Student: A methionine lies in the site we are looking at, where a helical stretch runs beside the edge of a strand. The target is an EthD domain-containing protein from Helotiales, and the binder is a 93-residue minibinder.

Target sequence: MTGIATIFYPADATFNLAHYRDKHMPLVLSLWKDIGLSHYFITEMDPECGYCMQVILLWDNIDHFREALESPSAETLMADVPNFSDKGPVILFGTQVGSSK

Starting binder: MPVPRIRIDLDRETGLWDVEVEVELDDGRVLTLFFSLPAPDGAMTLREVIRLAIRYARAFARHKYGVDVESPEWRVSVDGDRFPVRVEDLGLR

Backbone model:
Amino acid sequence: MTGIATIFYPADATFNLAHYRDKHMPLVLSLWKDIGLSHYFITEMDPECGYCMQVILLWDNIDHFREALESPSAETLMADVPNFSDKGPVILFGTQVGSSK
Amino acid sequence: MPVPRIRIDLDRETGLWDVEVEVELDDGRVLTLFFSLPAPDGAMTLREVIRLAIRYARAFARHKYGVDVESPEWRVSVDGDRFPVRVEDLGLR
Repeated sequence: MTGIATIFYPADATFNLAHYRDKHMPLVLSLWKDIGLSHYFITEMDPECGYCMQVILLWDNIDHFREALESPSAETLMADVPNFSDKGPVILFGTQVGSSK
Repeated sequence: MPVPRIRIDLDRETGLWDVEVEVELDDGRVLTLFFSLPAPDGAMTLREVIRLAIRYARAFARHKYGVDVESPEWRVSVDGDRFPVRVEDLGLR
């Protein structure tokens, strides 16, 4: 069943979109594509929503995202966060239980 | 090196563990790392959150400062209740 991870950064973060889009997220895909990550979608949020940035990660199974969080690659990825954000991520995840197609 | 600290608060409105890690390095620099993870429905246990906090802080210290944070004991607070955690009791080195 498809797993969905969504990550938000707070609206008051000083956020470097170029690094996030061009460096960080390609690194995430390169490290996690072989363990079940297939796609990501970056959204620049309306800051009135409380967040400035969101990414959606599509996984072949949410348990593979849980394993990814426990992996050494997650340490590498978290160490990169200060290069694009002065605020930490909110990391949410679950199993997709419905879609319109 | 002073004993590293982890502060964890449960945000009841959002259902998140809000995590802040503070490590004072031997040269006086202070590393601060924060992130949030889901708590409800058993998605992330407190033990899992503490383990990740230690691992992420160690990686940040190494990547940013070239410093290994090897304290065998960390001071943890959860909603203000403070307790020590030994790294080996979490299955870490």

How do they fit together?

Tutor: All the structures and binding effects here come from a prediction model, not from laboratory measurement. The binder's third strand pairs with the target through backbone hydrogen bonds from Ser36 to target Pro89 and Ile91. Its first helix lies against the target's helical stretch, and binder Phe35 and Tyr56 both touch that methionine, target Met78.

Student: What does Arg51 to Ser do, in the binder's helix?

Tutor: It scores about level with the start, which remains the current lead. Arg51 forms a salt bridge with target Glu70, whereas serine makes no lasting contact. That bridge appears dispensable.

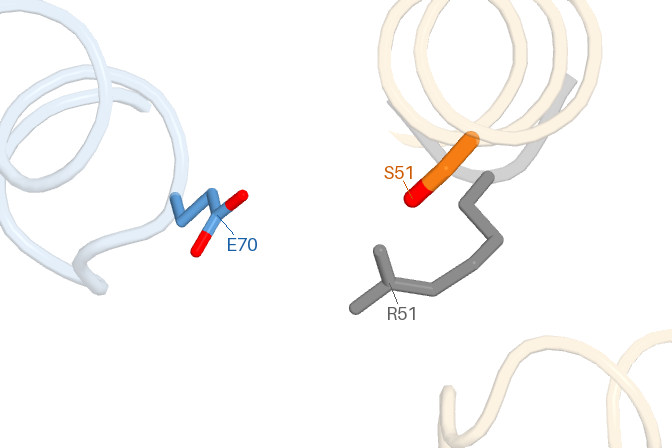
Arg51 to Ser beside target Glu70, with the old side chain gray, the new one orange and target residues blue. These views use one predicted model apiece and draw its polar contacts as dashes; some don't hold up in repeat predictions, and the text doesn't count them.

Student: And Leu33 to Glu in the third strand, with Leu52 to Glu in the helix?

Tutor: Computed binding goes down sharply. Leu33 grazes target Met78 and Leu52 rests against target Glu70, but the variant cannot be placed reliably. Putting acids beside a greasy methionine and another acid is plausibly costly, though either change could be responsible.

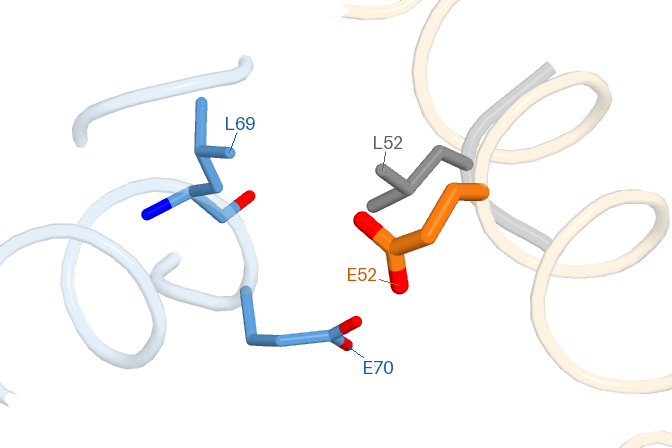
Leu52 to Glu, overlaid on the earlier pose, near target Leu69 and Glu70.

Student: What about Tyr56 to Phe with Ala59 to Tyr, both in the helix?

Tutor: This pair outperforms the start in silico and becomes the current lead. Phe56 gives up the hydrogen bond to the backbone of target Leu69 but still packs against target Ala74, Glu75 and Met78. Where Ala59 touches only target Glu75, tyrosine also reaches Thr76 and Ala79, hydrogen bonding to Thr76. The gain could come from the more hydrophobic ring, the wider coverage or both.

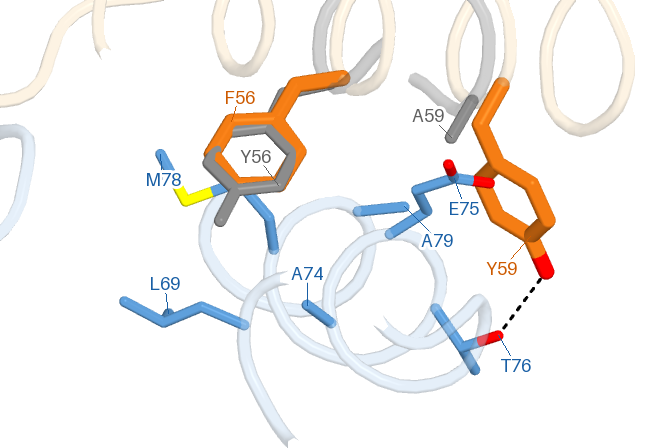
Tyr56 to Phe and Ala59 to Tyr, with target Leu69, Glu75, Thr76 and Met78.

Student: Suppose Ala43 goes to Trp in a loop, with Arg55 to Ser and Lys64 to Arg in the helix?

Tutor: The calculation strongly disfavors that, and finds no dependable pose. In the lead, Ala43's backbone bonds to target Arg66, and Lys64 brushes target Asn83. Arg55 bonds to the backbone of target Leu69, Glu70 and Ser71 and forms salt bridges with Glu70 and Glu75. Serine is probably too short for that network, but the bulky tryptophan could also interfere.

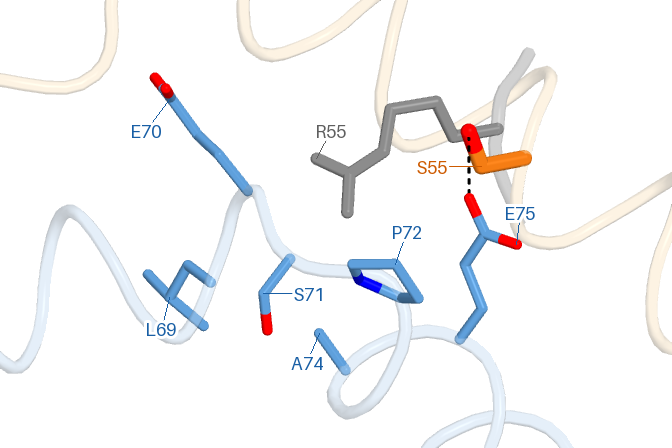
Arg55 to Ser, with target Leu69, Glu70, Ser71 and Glu75.

Student: How does Phe60 to His fare, further along the helix?

Tutor: It scores above the current lead and takes its place. Both rings lie against target Pro82, so the contacts don't explain the gain. Perhaps this spot suits a more polar ring.

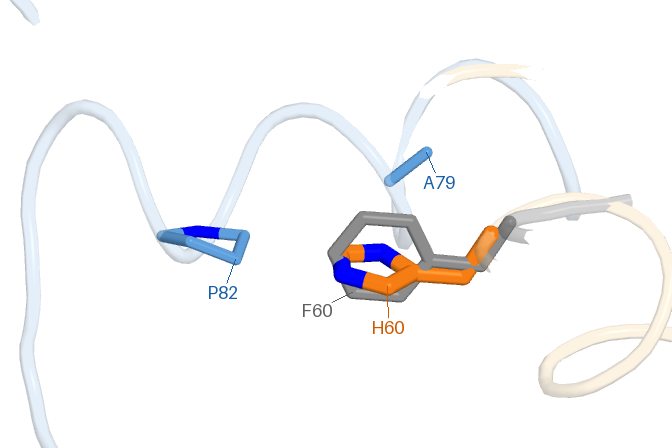
Phe60 to His, near target Ala79 and Pro82.

Student: What comes of Phe34 to Ile in the third strand, plus Arg55 to Tyr?

Tutor: The variant underperforms by a wide margin in silico, with no trustworthy placement. Phe34 only skims target Met78, Gly88 and Pro89, while Arg55 bonds to the target's backbone and pairs with its Glu75. Tyrosine lacks arginine's charge and multiple hydrogen bond donors, a likely cause that this pair cannot isolate.

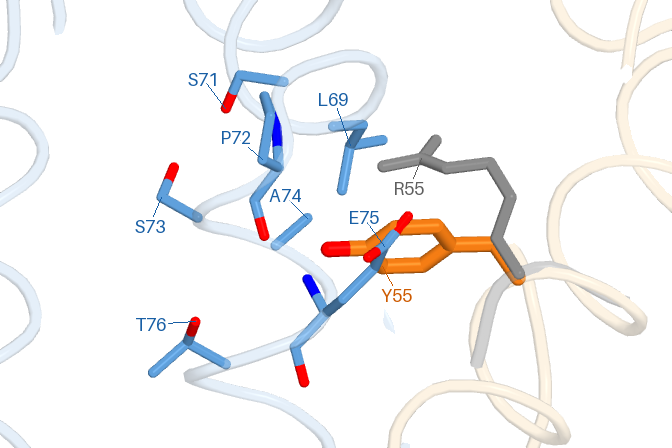
Arg55 to Tyr, overlaid on the earlier pose, with target Leu69, Ser71 and Glu75.

Student: And Phe35 to Tyr on that strand, together with Phe56 to Leu?

Tutor: That scores far below the lead, and its pose is uncertain. Both phenylalanines press on target Met78, with Phe35 also on target Pro89. Adding a hydroxyl to one ring and removing the other may spoil the hydrophobic cover over the methionine.

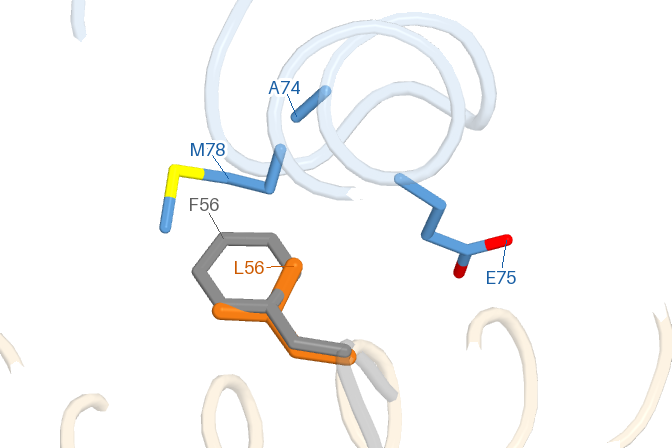
Phe56 to Leu, with target Ala74, Glu75 and Met78.

Student: What happens with Pro38 to Ala in the third strand and Arg51 to His?

Tutor: Computed binding goes down. Ala38 gains a backbone hydrogen bond with target Ile91 but loses proline's packing against target Leu92 and Phe93. His51 drops the bridge to target Glu70. Since serine is tolerated at 51, I suspect the missing proline ring, although histidine may carry its own cost.

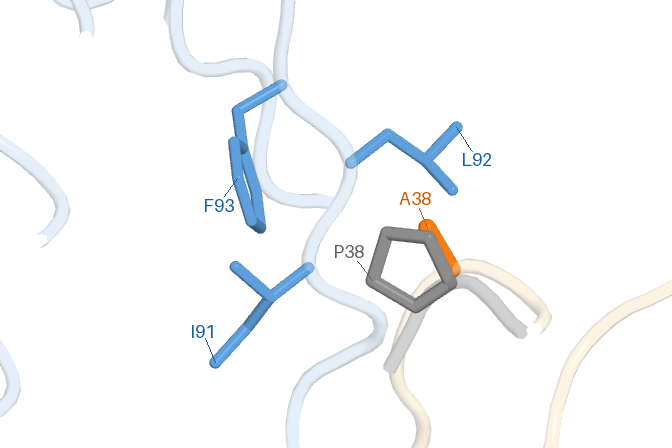
Pro38 to Ala, beside target Ile91, Leu92 and Phe93.

Student: How about Phe35 to Trp, Pro38 to Phe and Phe56 to Leu?

Tutor: The trio is heavily disfavored by the calculation, leaving no reliable pose. The original residues cover target Met78, Pro89, Leu92 and Phe93, among others. All the replacements are hydrophobic, which suggests that shape matters too. Leu56 now appears in two poor variants, but never alone.

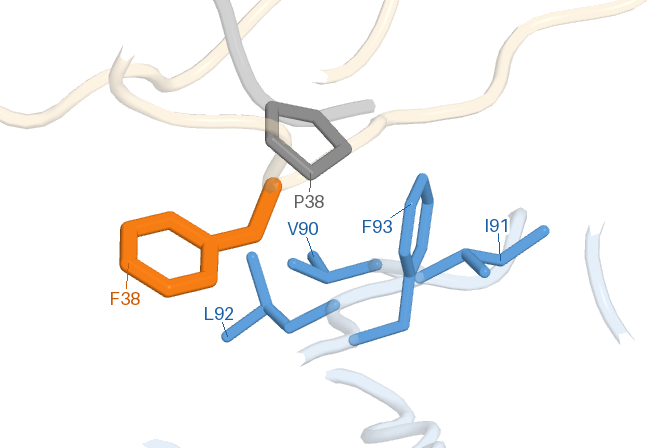
Pro38 to Phe, overlaid on the earlier pose, along target Val90 through Phe93.

Student: What of Asp18 to His in the second strand, with His60 to Tyr and His63 to Gly in the helix?

Tutor: Computed binding goes up, and all three enter the current lead. Tyr60 keeps the contact with target Pro82, adds Val81 and hydrogen bonds to the backbone of Ser85. Position 18 has no stable contact either way, and Gly63 just grazes the target. Binder Phe34 also gains a backbone bond with target Gly88. Tyrosine's longer reach is an attractive explanation, but the credit belongs to the set.

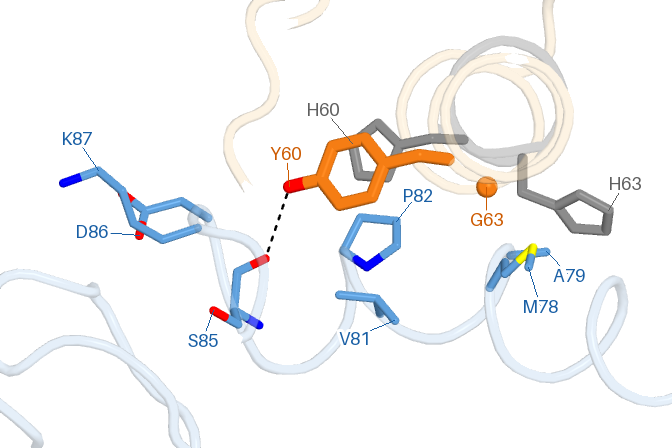
His60 to Tyr and His63 to Gly, with the old binder overlaid on the new pose, near target Val81, Pro82 and Ser85.

Student: What if Tyr59 goes back to Ala?

Tutor: The calculation sees little difference, and the lead keeps Tyr59. Alanine loses a hydrogen bond to target Glu75 yet still touches Glu75, Met78 and Ala79. A small side chain seems sufficient here.

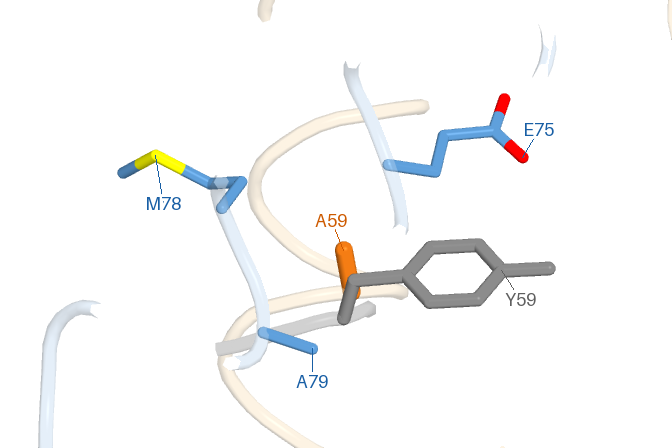
Tyr59 to Ala, with target Glu75, Met78 and Ala79.

Student: And Phe34 to Arg with Leu52 to Tyr?

Tutor: The calculation favors this variant, making it the current lead. Arg34 retains the backbone bond with target Gly88, and Tyr52 rests on target Met78 as leucine does. Elsewhere, binder Leu16 picks up target Leu92, binder Phe56 reaches target Gly88, and Arg55 regains a backbone bond to target Glu70. The changed residues' own contacts don't explain the result, so the interface may simply settle more snugly.

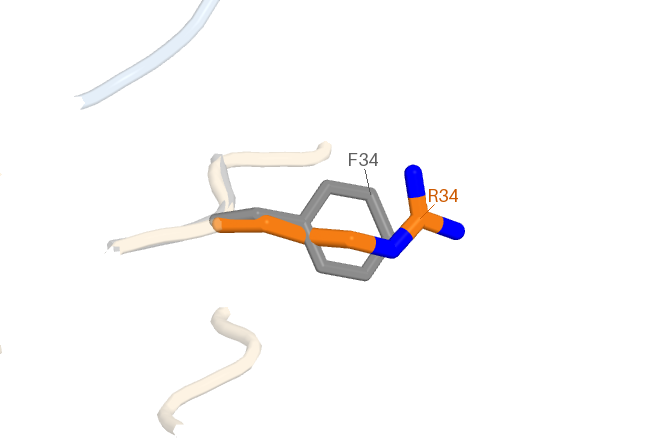
Phe34 to Arg, with no target residue close enough to be drawn.

Student: What does Tyr59 to Ala do in this background?

Tutor: Computed binding is essentially unchanged, so tyrosine stays. Again the hydrogen bond to target Glu75 goes while that position's packing remains. Binder Arg55 and Phe56 lose touch with target Met78 and Gly88, respectively, at no evident cost.

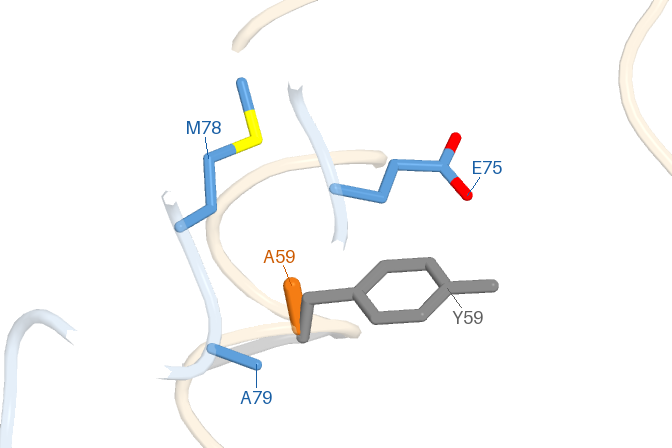
Tyr59 to Ala, facing target Glu75, Met78 and Ala79.

Student: And if Tyr59 to Ala comes with Val19 to Ala, in the second strand?

Tutor: It roughly ties with the lead, and neither change is kept. Ala59 packs as before, and neither residue at 19 holds a target contact. Compared with the single change, trimming the valine appears to matter little.

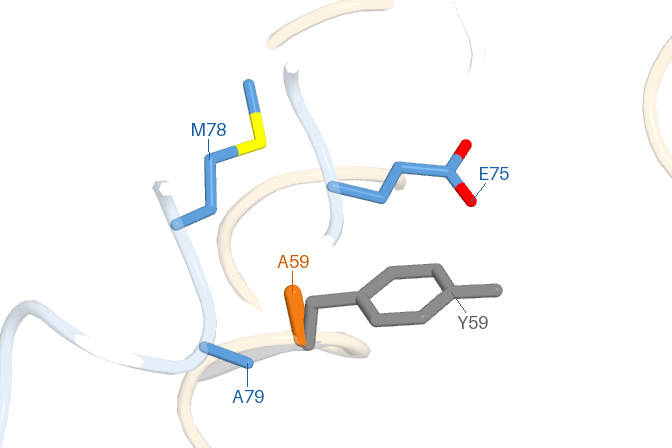
Tyr59 to Ala, alongside target Glu75, Met78 and Ala79.

Student: How do Leu37 to Pro, in the third strand, and Arg55 to Glu turn out?

Tutor: They score far below the lead, with no credible docking. Leu37 sits against target Ile91, and proline could distort the pairing strand. Glutamate at 55 cannot donate arginine's hydrogen bonds and would face target Glu70 and Glu75 with a like charge. Either might be enough.

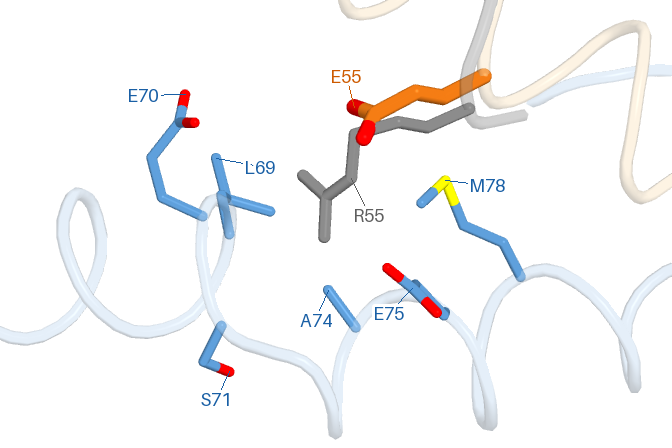
Arg55 to Glu, among target Leu69, Glu70, Ser71 and Glu75.

Student: What about Arg55 to Leu with Gly63 to Leu?

Tutor: Computed binding goes down steeply, and the pose is unresolved. Leucine at 55 could offer packing, but no salt bridge or side-chain hydrogen bonds. Gly63 lies close to target Ala79 and Pro82, where leucine might fit poorly, though earlier leads accommodate histidine.

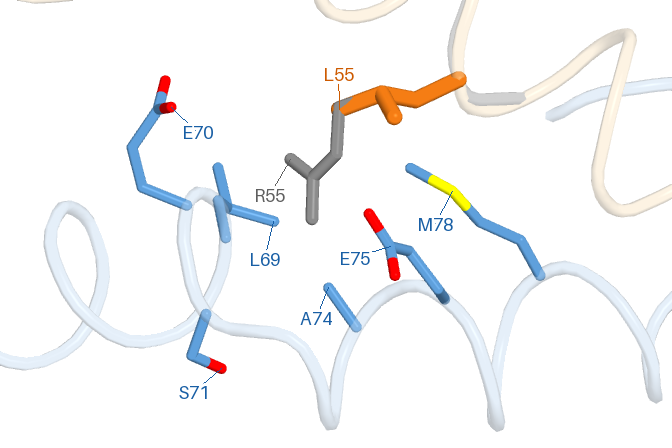
Arg55 to Leu, overlaid on the earlier pose, with target Glu70, Glu75 and Met78.

Student: And Leu37 to Phe with Tyr52 to His?

Tutor: In silico, it greatly underperforms the lead. Phe37 still touches target Ile91, while His52 leaves target Met78 for Leu69 and Glu70, hydrogen bonding to the latter. Binder Arg55 loses its backbone bond to that glutamate, and binder Leu16 loses target Leu92. Less cover on the methionine or crowding at the strand could account for it.

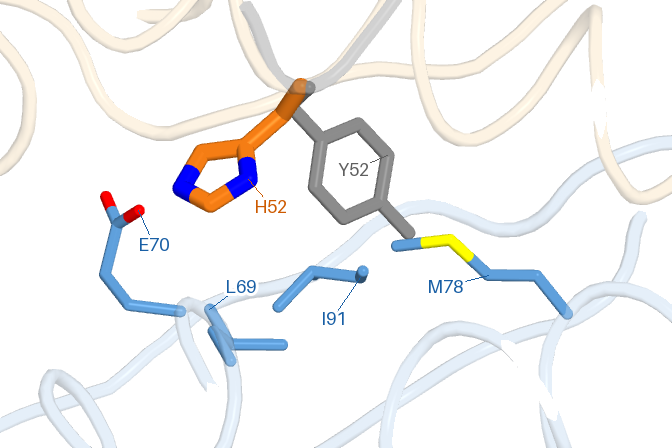
Tyr52 to His, with target Leu69, Glu70, Met78 and Ile91.

Student: What follows from Phe35 to Gln and Ser36 to Leu?

Tutor: The pair is disfavored by the calculation. Gln35 still meets target Gly88 and Pro89, and Leu36 keeps the backbone pairing and the contact with target Val90. However, binder Leu16 loses target Val90 and Leu92, and Arg34 loses its bond to target Gly88. The cost seems to fall on neighboring contacts.

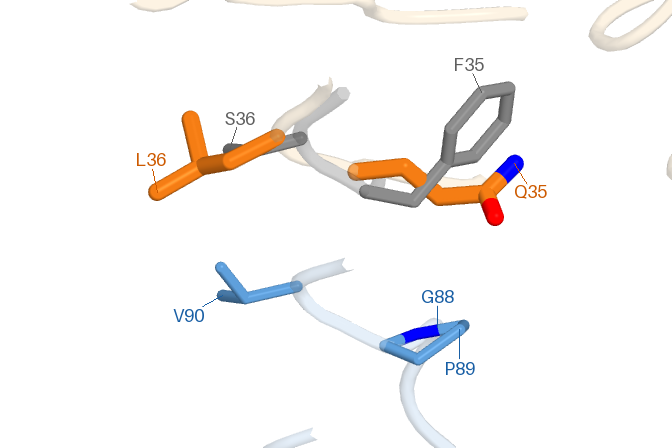
Phe35 to Gln and Ser36 to Leu, by target Gly88, Pro89 and Val90.

Student: And Phe35 to Val alone?

Tutor: It scores on a par with the lead, which retains Phe35. Valine lets go of target Gly88 but stays on Pro89. A smaller hydrophobic residue suited to strands apparently serves as well as the ring.

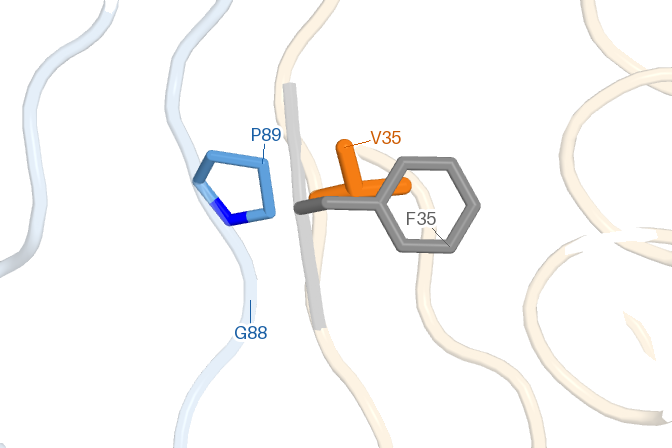
Phe35 to Val, by target Gly88 and Pro89.

Student: Which design comes out best overall?

Tutor: The current lead, which scores far above the start and has a confidently predicted interface. It carries Asp18 to His, Phe34 to Arg, Leu52 to Tyr, Tyr56 to Phe, Ala59 to Tyr, Phe60 to Tyr and His63 to Gly.

Its sequence is: MPVPRIRIDLDRETGLWHVEVEVELDDGRVLTLRFSLPAPDGAMTLREVIRYAIRFARYYARGKYGVDVESPEWRVSVDGDRFPVRVEDLGLR

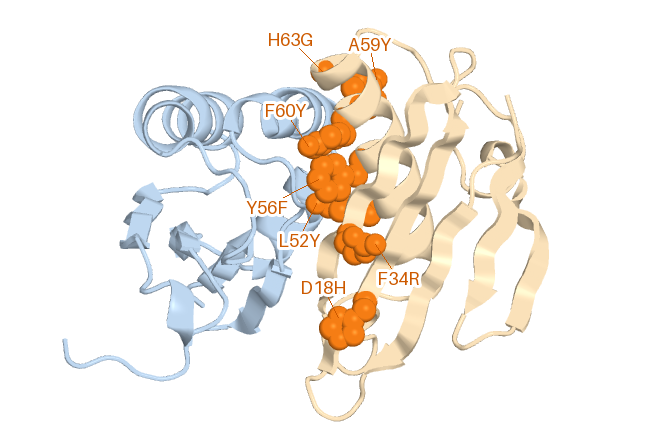
The whole final complex, with the target pale blue, the binder pale orange and side chains that differ from the start as orange spheres.

Student: So what does this target want from a binder?

Tutor: The predictions favor a strand whose backbone at 34 and 36 pairs with target Gly88, Pro89 and Ile91. They favor phenylalanine or valine at 35, with Leu37 and Pro38 covering target Ile91 through Phe93.

On the binder's helix, they favor arginine at 55, bonding to the backbone of target Leu69 through Ser71 and pairing with Glu75. Every variant replacing it scores far lower, though each carries other changes too. Around it, the favored design sets Tyr52 and Phe56 against target Met78, and Tyr60 against target Val81 and Pro82, within bonding reach of Ser85. Binder positions 51 and 59 tolerate small residues.

The calculations argue against combinations that put acids near the target's glutamates, introduce proline at 37, enlarge the strand's side chains from 35 to 38, or take aromatic cover away from target Met78.